Client: The target is a DUF1090 family protein from Stutzerimonas: MPYRRLSTLFAASLFISATLPAKARTESCSAQRQGISEQLHQARLLGDRVTQTELEARLKALNVRCRGMQPLQANRLAIEQANQLVRQREAQLREALADGDAGRIELRQRQLDTARRWLEAARKGAVSQ

The starting binder is a nanobody: EVQLVESGGGLVQPGGSLRLSCAASGGTSGYKVWGWFRQAPGKEREFVAAIDLDTGITAYADSVKGRFTISADNSKNTAYLQMNSLKPEDTAVYYCAKPRTRTSFDWGQGTLVTVSS

Backbone model:
Amino acid sequence: MPYRRLSTLFAASLFISATLPAKARTESCSAQRQGISEQLHQARLLGDRVTQTELEARLKALNVRCRGMQPLQANRLAIEQANQLVRQREAQLREALADGDAGRIELRQRQLDTARRWLEAARKGAVSQ
Amino acid sequence: EVQLVESGGGLVQPGGSLRLSCAASGGTSGYKVWGWFRQAPGKEREFVAAIDLDTGITAYADSVKGRFTISADNSKNTAYLQMNSLKPEDTAVYYCAKPRTRTSFDWGQGTLVTVSS
């Protein structure tokens, strides 16, 4: 099957890793630390004291930002977004009540219940971190 | 089917207060929602207040916010509308309503509230 062997060689273009960069939204603190540490290691090997001093300062600043702060900010954002959704669903239920629309009241009750469950999940995620 | 009976209507001076009651009998719809609506002579029925005991949400028309308070006692199968600082424009027949199905409501016969000098 000669065509499949050519396709296998062209499947090496899968190593362009287009899926990996597209899937990454935000580098973790661990990944950022590792990147700076690798550069620092190379600067030390080369005796580049200017770059070494800069990278040490960047690593110190990163450790301050990442020491419990970035996970806390992410948890607070998730909780804040869930709270906003709950308030939106409450307003929608009030509109359905005012319109006296029994079918829409039921829909908005379910949507509010779902939003409240997401808020609970966001709060539990904050505690477990 | 749920039967709803309103009471507590009457004649009151501007600035006065009334408390309406709505008692439900004849079955349970499964929804813990109570509504109050009103219809003045020559006007369409309008929303006044609602309480959803399942979610804890209350809703009020802008014209009654801060003056009217809806409440319900599920153990007595009764809802209430406390009406304070009454105005002549509050004069209407007041109706209690509950969802009967996911698509319909049961309505009471109405109780007349007249606010006049």

Consultant: Every structure and binding outcome here is a prediction, with no experiment behind it.

Client: Numbering each chain sequentially, rate the binder's Thr55 to Val as positive, negative or null for affinity.

Consultant: Negative, the prediction says. In CDR2, Thr55 rests against the target's Leu93, Gln109 and Leu112, while its backbone hydrogen-bonds to Arg116. Valine, similar in shape but without the hydroxyl, keeps all but the Leu93 contact. The starting design remains the current lead.

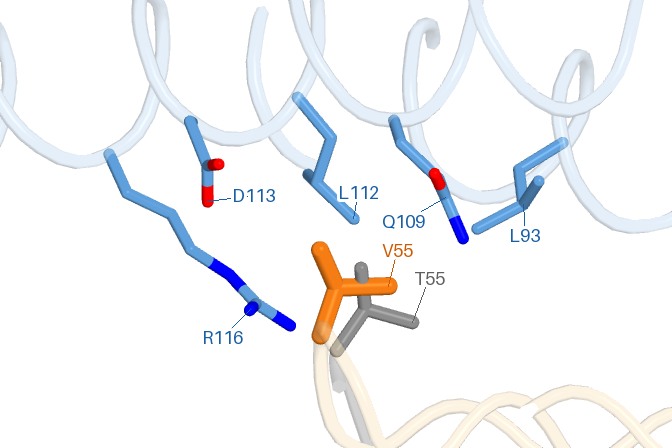
Thr55 to Val near the target's Leu93, Gln109, Leu112 and Arg116, with the old side chain gray, the new orange and target residues blue. Each close-up shows one of several predicted models, with close polar atoms joined by dashes; only those that persist from model to model count as bonds in the text.

Client: Is my colleague right that Ala50 to Ser, Thr101 to Ile and Thr103 to Gly together weaken binding?

Consultant: Yes, predicted binding is far weaker. Ala50 in CDR2 sits against the target's Leu97, and both CDR3 threonines graze its Ala102. The variant has no reliable modelled position on the target, and I cannot single out a cause.

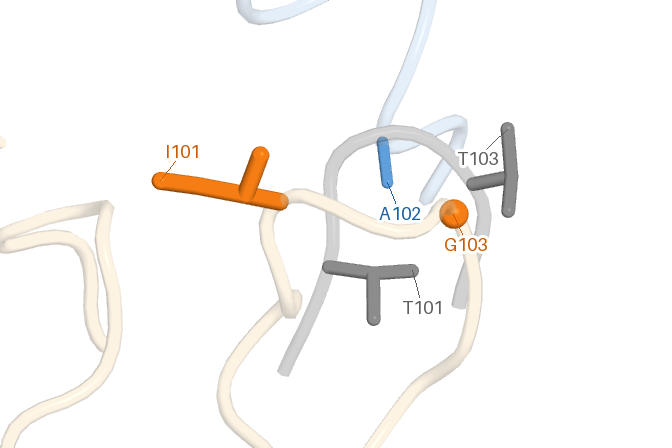
Thr101 to Ile and Thr103 to Gly near the target's Ala102, overlaid on the current lead's pose.

Client: Before I order Tyr31 to His, does it hurt binding?

Consultant: Yes, modelled binding suffers badly. Tyr31 in CDR1 lies against the target's Glu106 and hydrogen-bonds to it. The shorter histidine only brushes Gln109, so losing that anchor probably matters in this design.

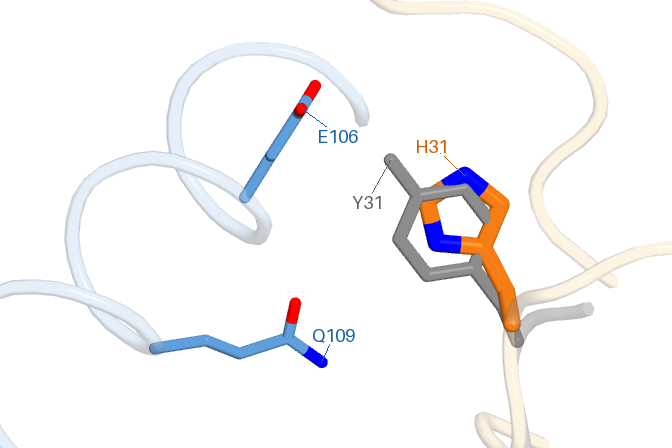
Tyr31 to His beside the target's Glu106 and Gln109.

Client: Imagine a design with Asp54 to Ser, Thr55 to Val and Phe105 to Met. How would its affinity compare?

Consultant: Higher predicted affinity, making it the current lead. In CDR2, Asp54 hardly reaches the target's Gln109, whereas serine hydrogen-bonds to it. Val55 retains the target's Leu112 and Arg116 but loses Leu93 and Gln109. Met105 in CDR3 covers the target's Gly100 and Ala102, as phenylalanine does, and the binder's Ala59 loses the target's Leu97. The new hydrogen bond may help, but no replacement earns the credit alone.

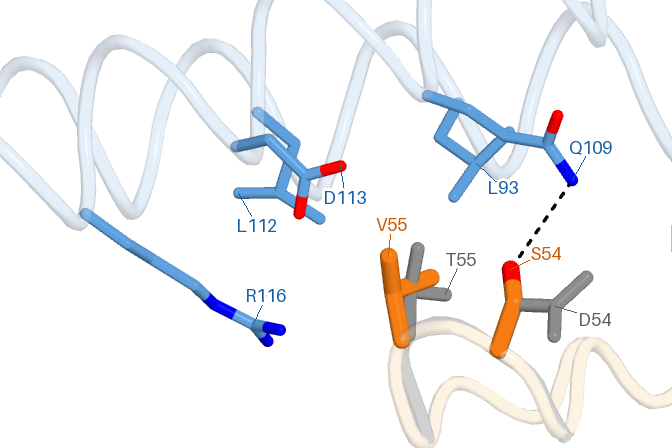
Asp54 to Ser and Thr55 to Val near the target's Gln109, Leu112 and Arg116.

Client: Describe how a design with Val33 to Ile, Val55 to Tyr and Pro99 to Leu binds.

Consultant: Much more weakly than the current lead, by prediction. Ile33 in CDR1, like valine, only skims the target's Leu97, Ile105 and Gln109. Tyr55 adds the target's Gln109 and Asp113, while Leu99 in CDR3 presses on its Ala102, which proline only grazes. The binder's Asp52 gains Leu97 but stops packing against Gln109, Ser54 loses its hydrogen bond, and Met105 leaves Ala102. The added bulk may displace neighbours.

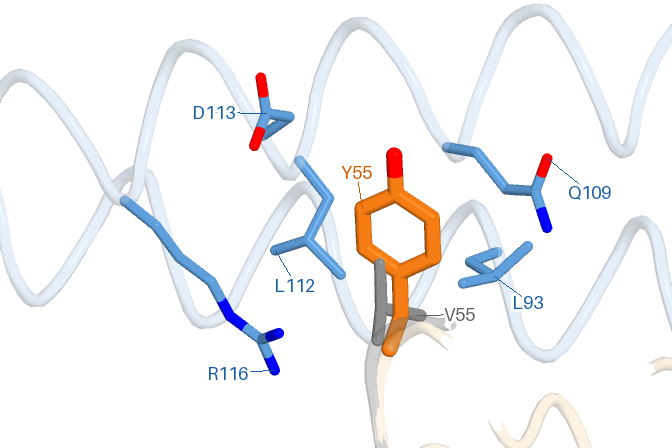
Val55 to Tyr near the target's Gln109, Leu112, Asp113 and Arg116.

Client: How do you rate Val55 to Pro for affinity?

Consultant: Strongly negative, as computed. Proline keeps the contact with the target's Leu112 and the backbone bond to Arg116, but the binder's Ser54 loses its bond to Gln109. Proline's rigid ring may distort the CDR2 turn.

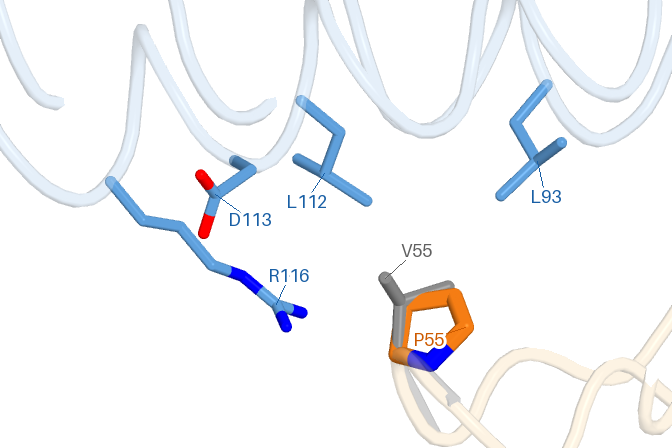
Val55 to Pro near the target's Leu112 and Arg116.

Client: My colleague thinks Tyr31 to His weakens the current lead. Is that true?

Consultant: No, predicted binding is comparable, and the current lead stays. Here Tyr31 hardly meets the target's Glu106, and histidine makes no lasting contact. Unlike in the starting design, there seems little to lose.

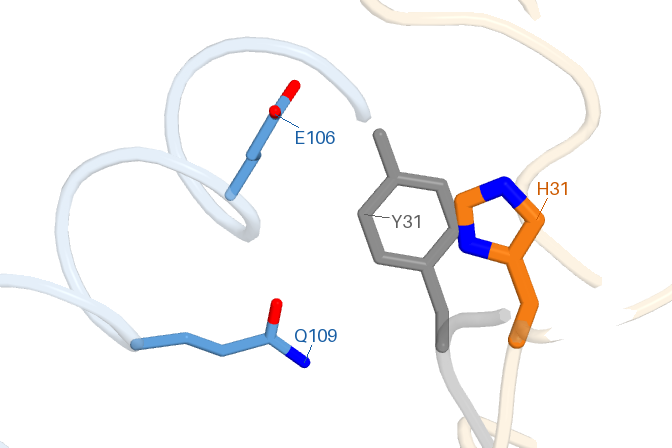
Tyr31 to His near the target's Glu106 and Gln109.

Client: Before Ala59 to Thr goes on the order sheet, does it hurt?

Consultant: No, it is predicted to be essentially neutral. Ala59 in CDR2 leans on the target's Arg94, and the larger threonine also reaches Leu97. That brings no evident benefit, so alanine stays.

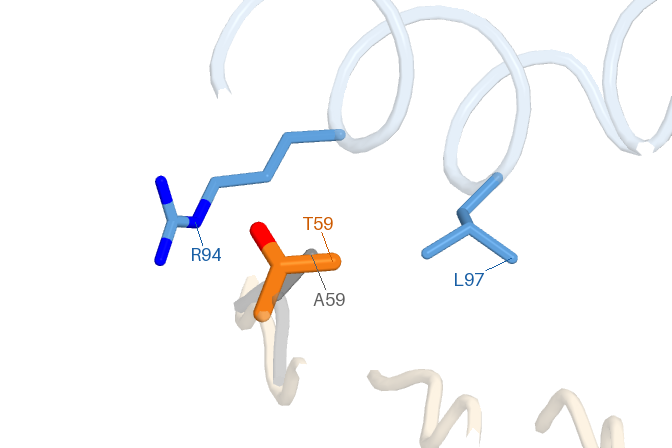
Ala59 to Thr beside the target's Arg94 and Leu97.

Client: Suppose the only replacement is Val55 to Tyr. How would affinity compare?

Consultant: Roughly unchanged in the model, so valine stays. Tyrosine spreads beyond the target's Leu112 onto Gln109, Asp113 and Arg116, keeping the backbone bond. The binder's Asp52 loses its packing against Gln109 and Ser54 its hydrogen bond, so gains and losses may cancel. The earlier triple's drop therefore seems to involve Ile33 or Leu99.

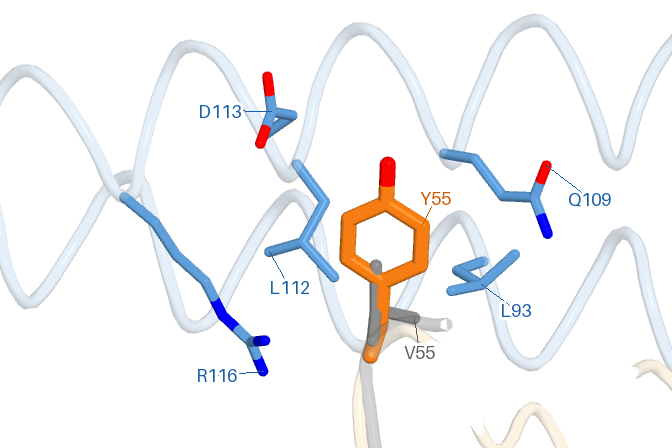
Val55 to Tyr among the target's Gln109, Leu112, Asp113 and Arg116.

Client: Describe how the Ala50 to Leu design binds.

Consultant: It is expected to bind far more weakly. Alanine's methyl group meets the target's Leu97, but with leucine no convincing complex emerges. Both are hydrophobic, so the likely problem is lack of room.

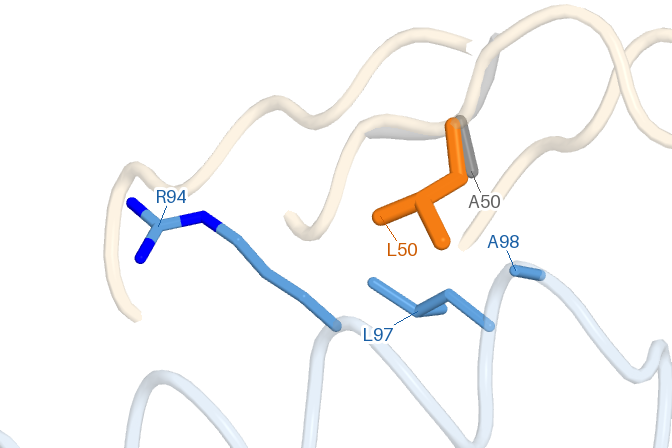
Ala50 to Leu near the target's Arg94, Leu97 and Ala98, overlaid on the current lead's pose.

Client: Is Val55 to Ile positive, negative or null?

Consultant: Sharply negative in the prediction. Isoleucine keeps the target's Leu112 and the backbone bond to Arg116, and adds Gln109 and Asp113. These contacts do not explain the drop, and neither does size, since tyrosine is tolerated.

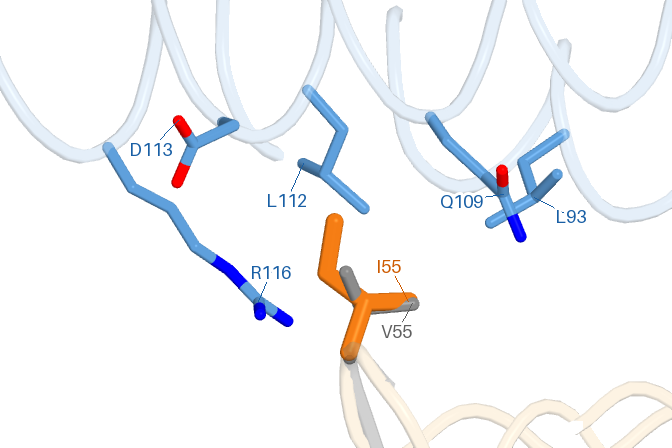
Val55 to Ile near the target's Gln109, Leu112, Asp113 and Arg116, with the current lead overlaid on the new pose.

Client: Would Tyr31 to His, Asp52 to Glu and Ile57 to Phe together bind more poorly, as my colleague believes?

Consultant: Yes, far more poorly by prediction. In CDR2, Asp52 hydrogen-bonds to the target's Gln109, and Ile57 nestles against its Glu90, Leu93 and Arg94. The variant finds no dependable placement. His31 alone is neutral, so I suspect the longer acid, the bulky ring or both.

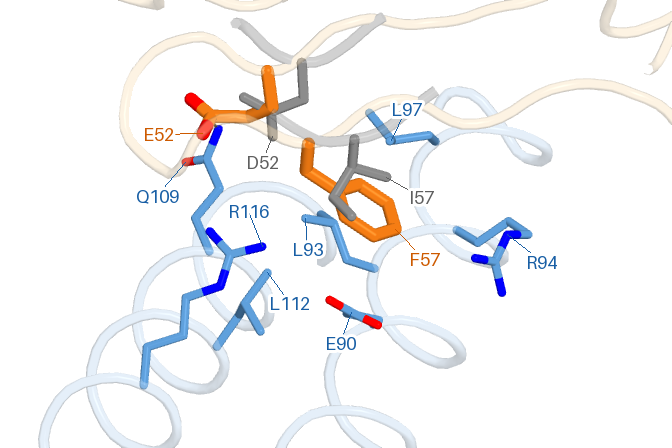
Asp52 to Glu and Ile57 to Phe near the target's Glu90, Leu93, Arg94 and Gln109.

Client: If I order Tyr31 to Leu, will binding suffer?

Consultant: No, the computed effect is about neutral, and tyrosine stays. A faint touch on the target's Glu106 gives way to one on Gln109, again suggesting that this position now contributes little.

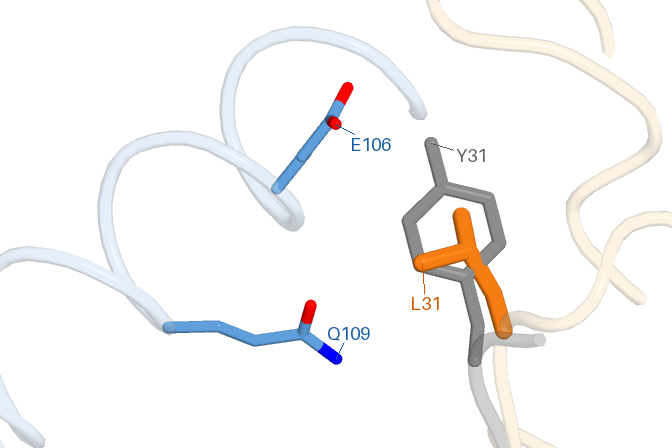
Tyr31 to Leu near the target's Glu106 and Gln109.

Client: Picture a design differing only by Pro99 to Lys. How would its affinity compare?

Consultant: Higher, by prediction, and it becomes the current lead. Proline only grazes the target's Ala102 and Ile105. Lysine lays its hydrocarbon stem against both and forms a salt bridge with Glu106, which plausibly explains the gain. The binder's Val33, Phe37 and Asp52 also settle against the target's Ile105, Ala98 and Leu97 respectively, though Met105 loses the target's Gly100.

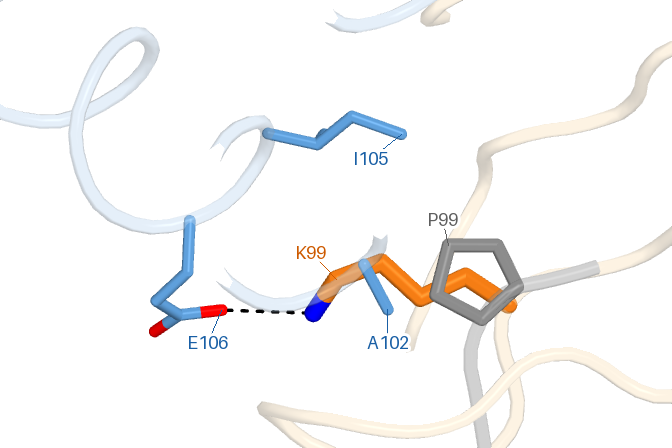
Pro99 to Lys beside the target's Ala102, Ile105 and Glu106.

Client: Describe how a design with Ala50 to Lys, Lys99 to Phe and Thr103 to Tyr binds.

Consultant: Predicted binding is much weaker, with no credible docked arrangement. Phenylalanine cannot keep Lys99's salt bridge to the target's Glu106, and lysine brings bulk and charge where Ala50 meets the target's Leu97. Tyrosine replaces a threonine that just brushes the target's Ala102 and Gly103. Any of these could contribute.

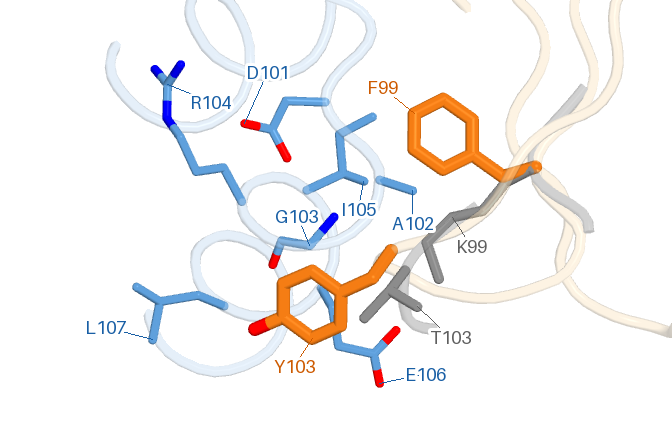
Lys99 to Phe and Thr103 to Tyr near the target's Ala102, Gly103, Ile105 and Glu106, overlaid on the current lead's pose.

Client: Which design is best overall?

Consultant: The one carrying Asp54 to Ser, Thr55 to Val, Pro99 to Lys and Phe105 to Met. It is predicted to bind far better than the start, with a confidently modelled interface: EVQLVESGGGLVQPGGSLRLSCAASGGTSGYKVWGWFRQAPGKEREFVAAIDLSVGITAYADSVKGRFTISADNSKNTAYLQMNSLKPEDTAVYYCAKKRTRTSMDWGQGTLVTVSS

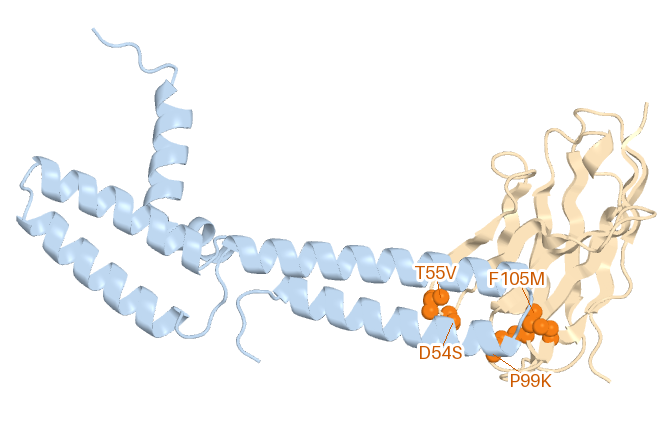
The whole final complex, with the target pale blue, the binder pale orange and side chains differing from the start as orange spheres.

Client: What does this target want from a binder?

Consultant: The predictions favor a close fit to its mostly helical surface, with a few polar anchors. The clearest gain is binder Lys99, whose long, positive side chain spans the target's Ala102 and Ile105 to reach Glu106. Short polar residues, binder Asp52 and Ser54, hydrogen-bond to the target's Gln109, while the backbone at binder positions 55 and 58 holds the target's Arg116 and Arg94.

Hydrophobic side chains supply much of the rest. Binder Ala50 meets the target's Leu97, Ile57 its Leu93, Val55 its Leu112, Val33 its Ile105, Met105 its Ala102, and the framework's Phe37 and Phe47 its Ala98.

The predictions favor keeping alanine at binder position 50, avoiding proline or isoleucine at 55, and treating enlargement of 52 and 57 together with caution. Position 59 tolerates threonine, and 31 looks flexible only once its tyrosine no longer hydrogen-bonds to the target's Glu106. Extra contacts alone do not ensure better predicted binding.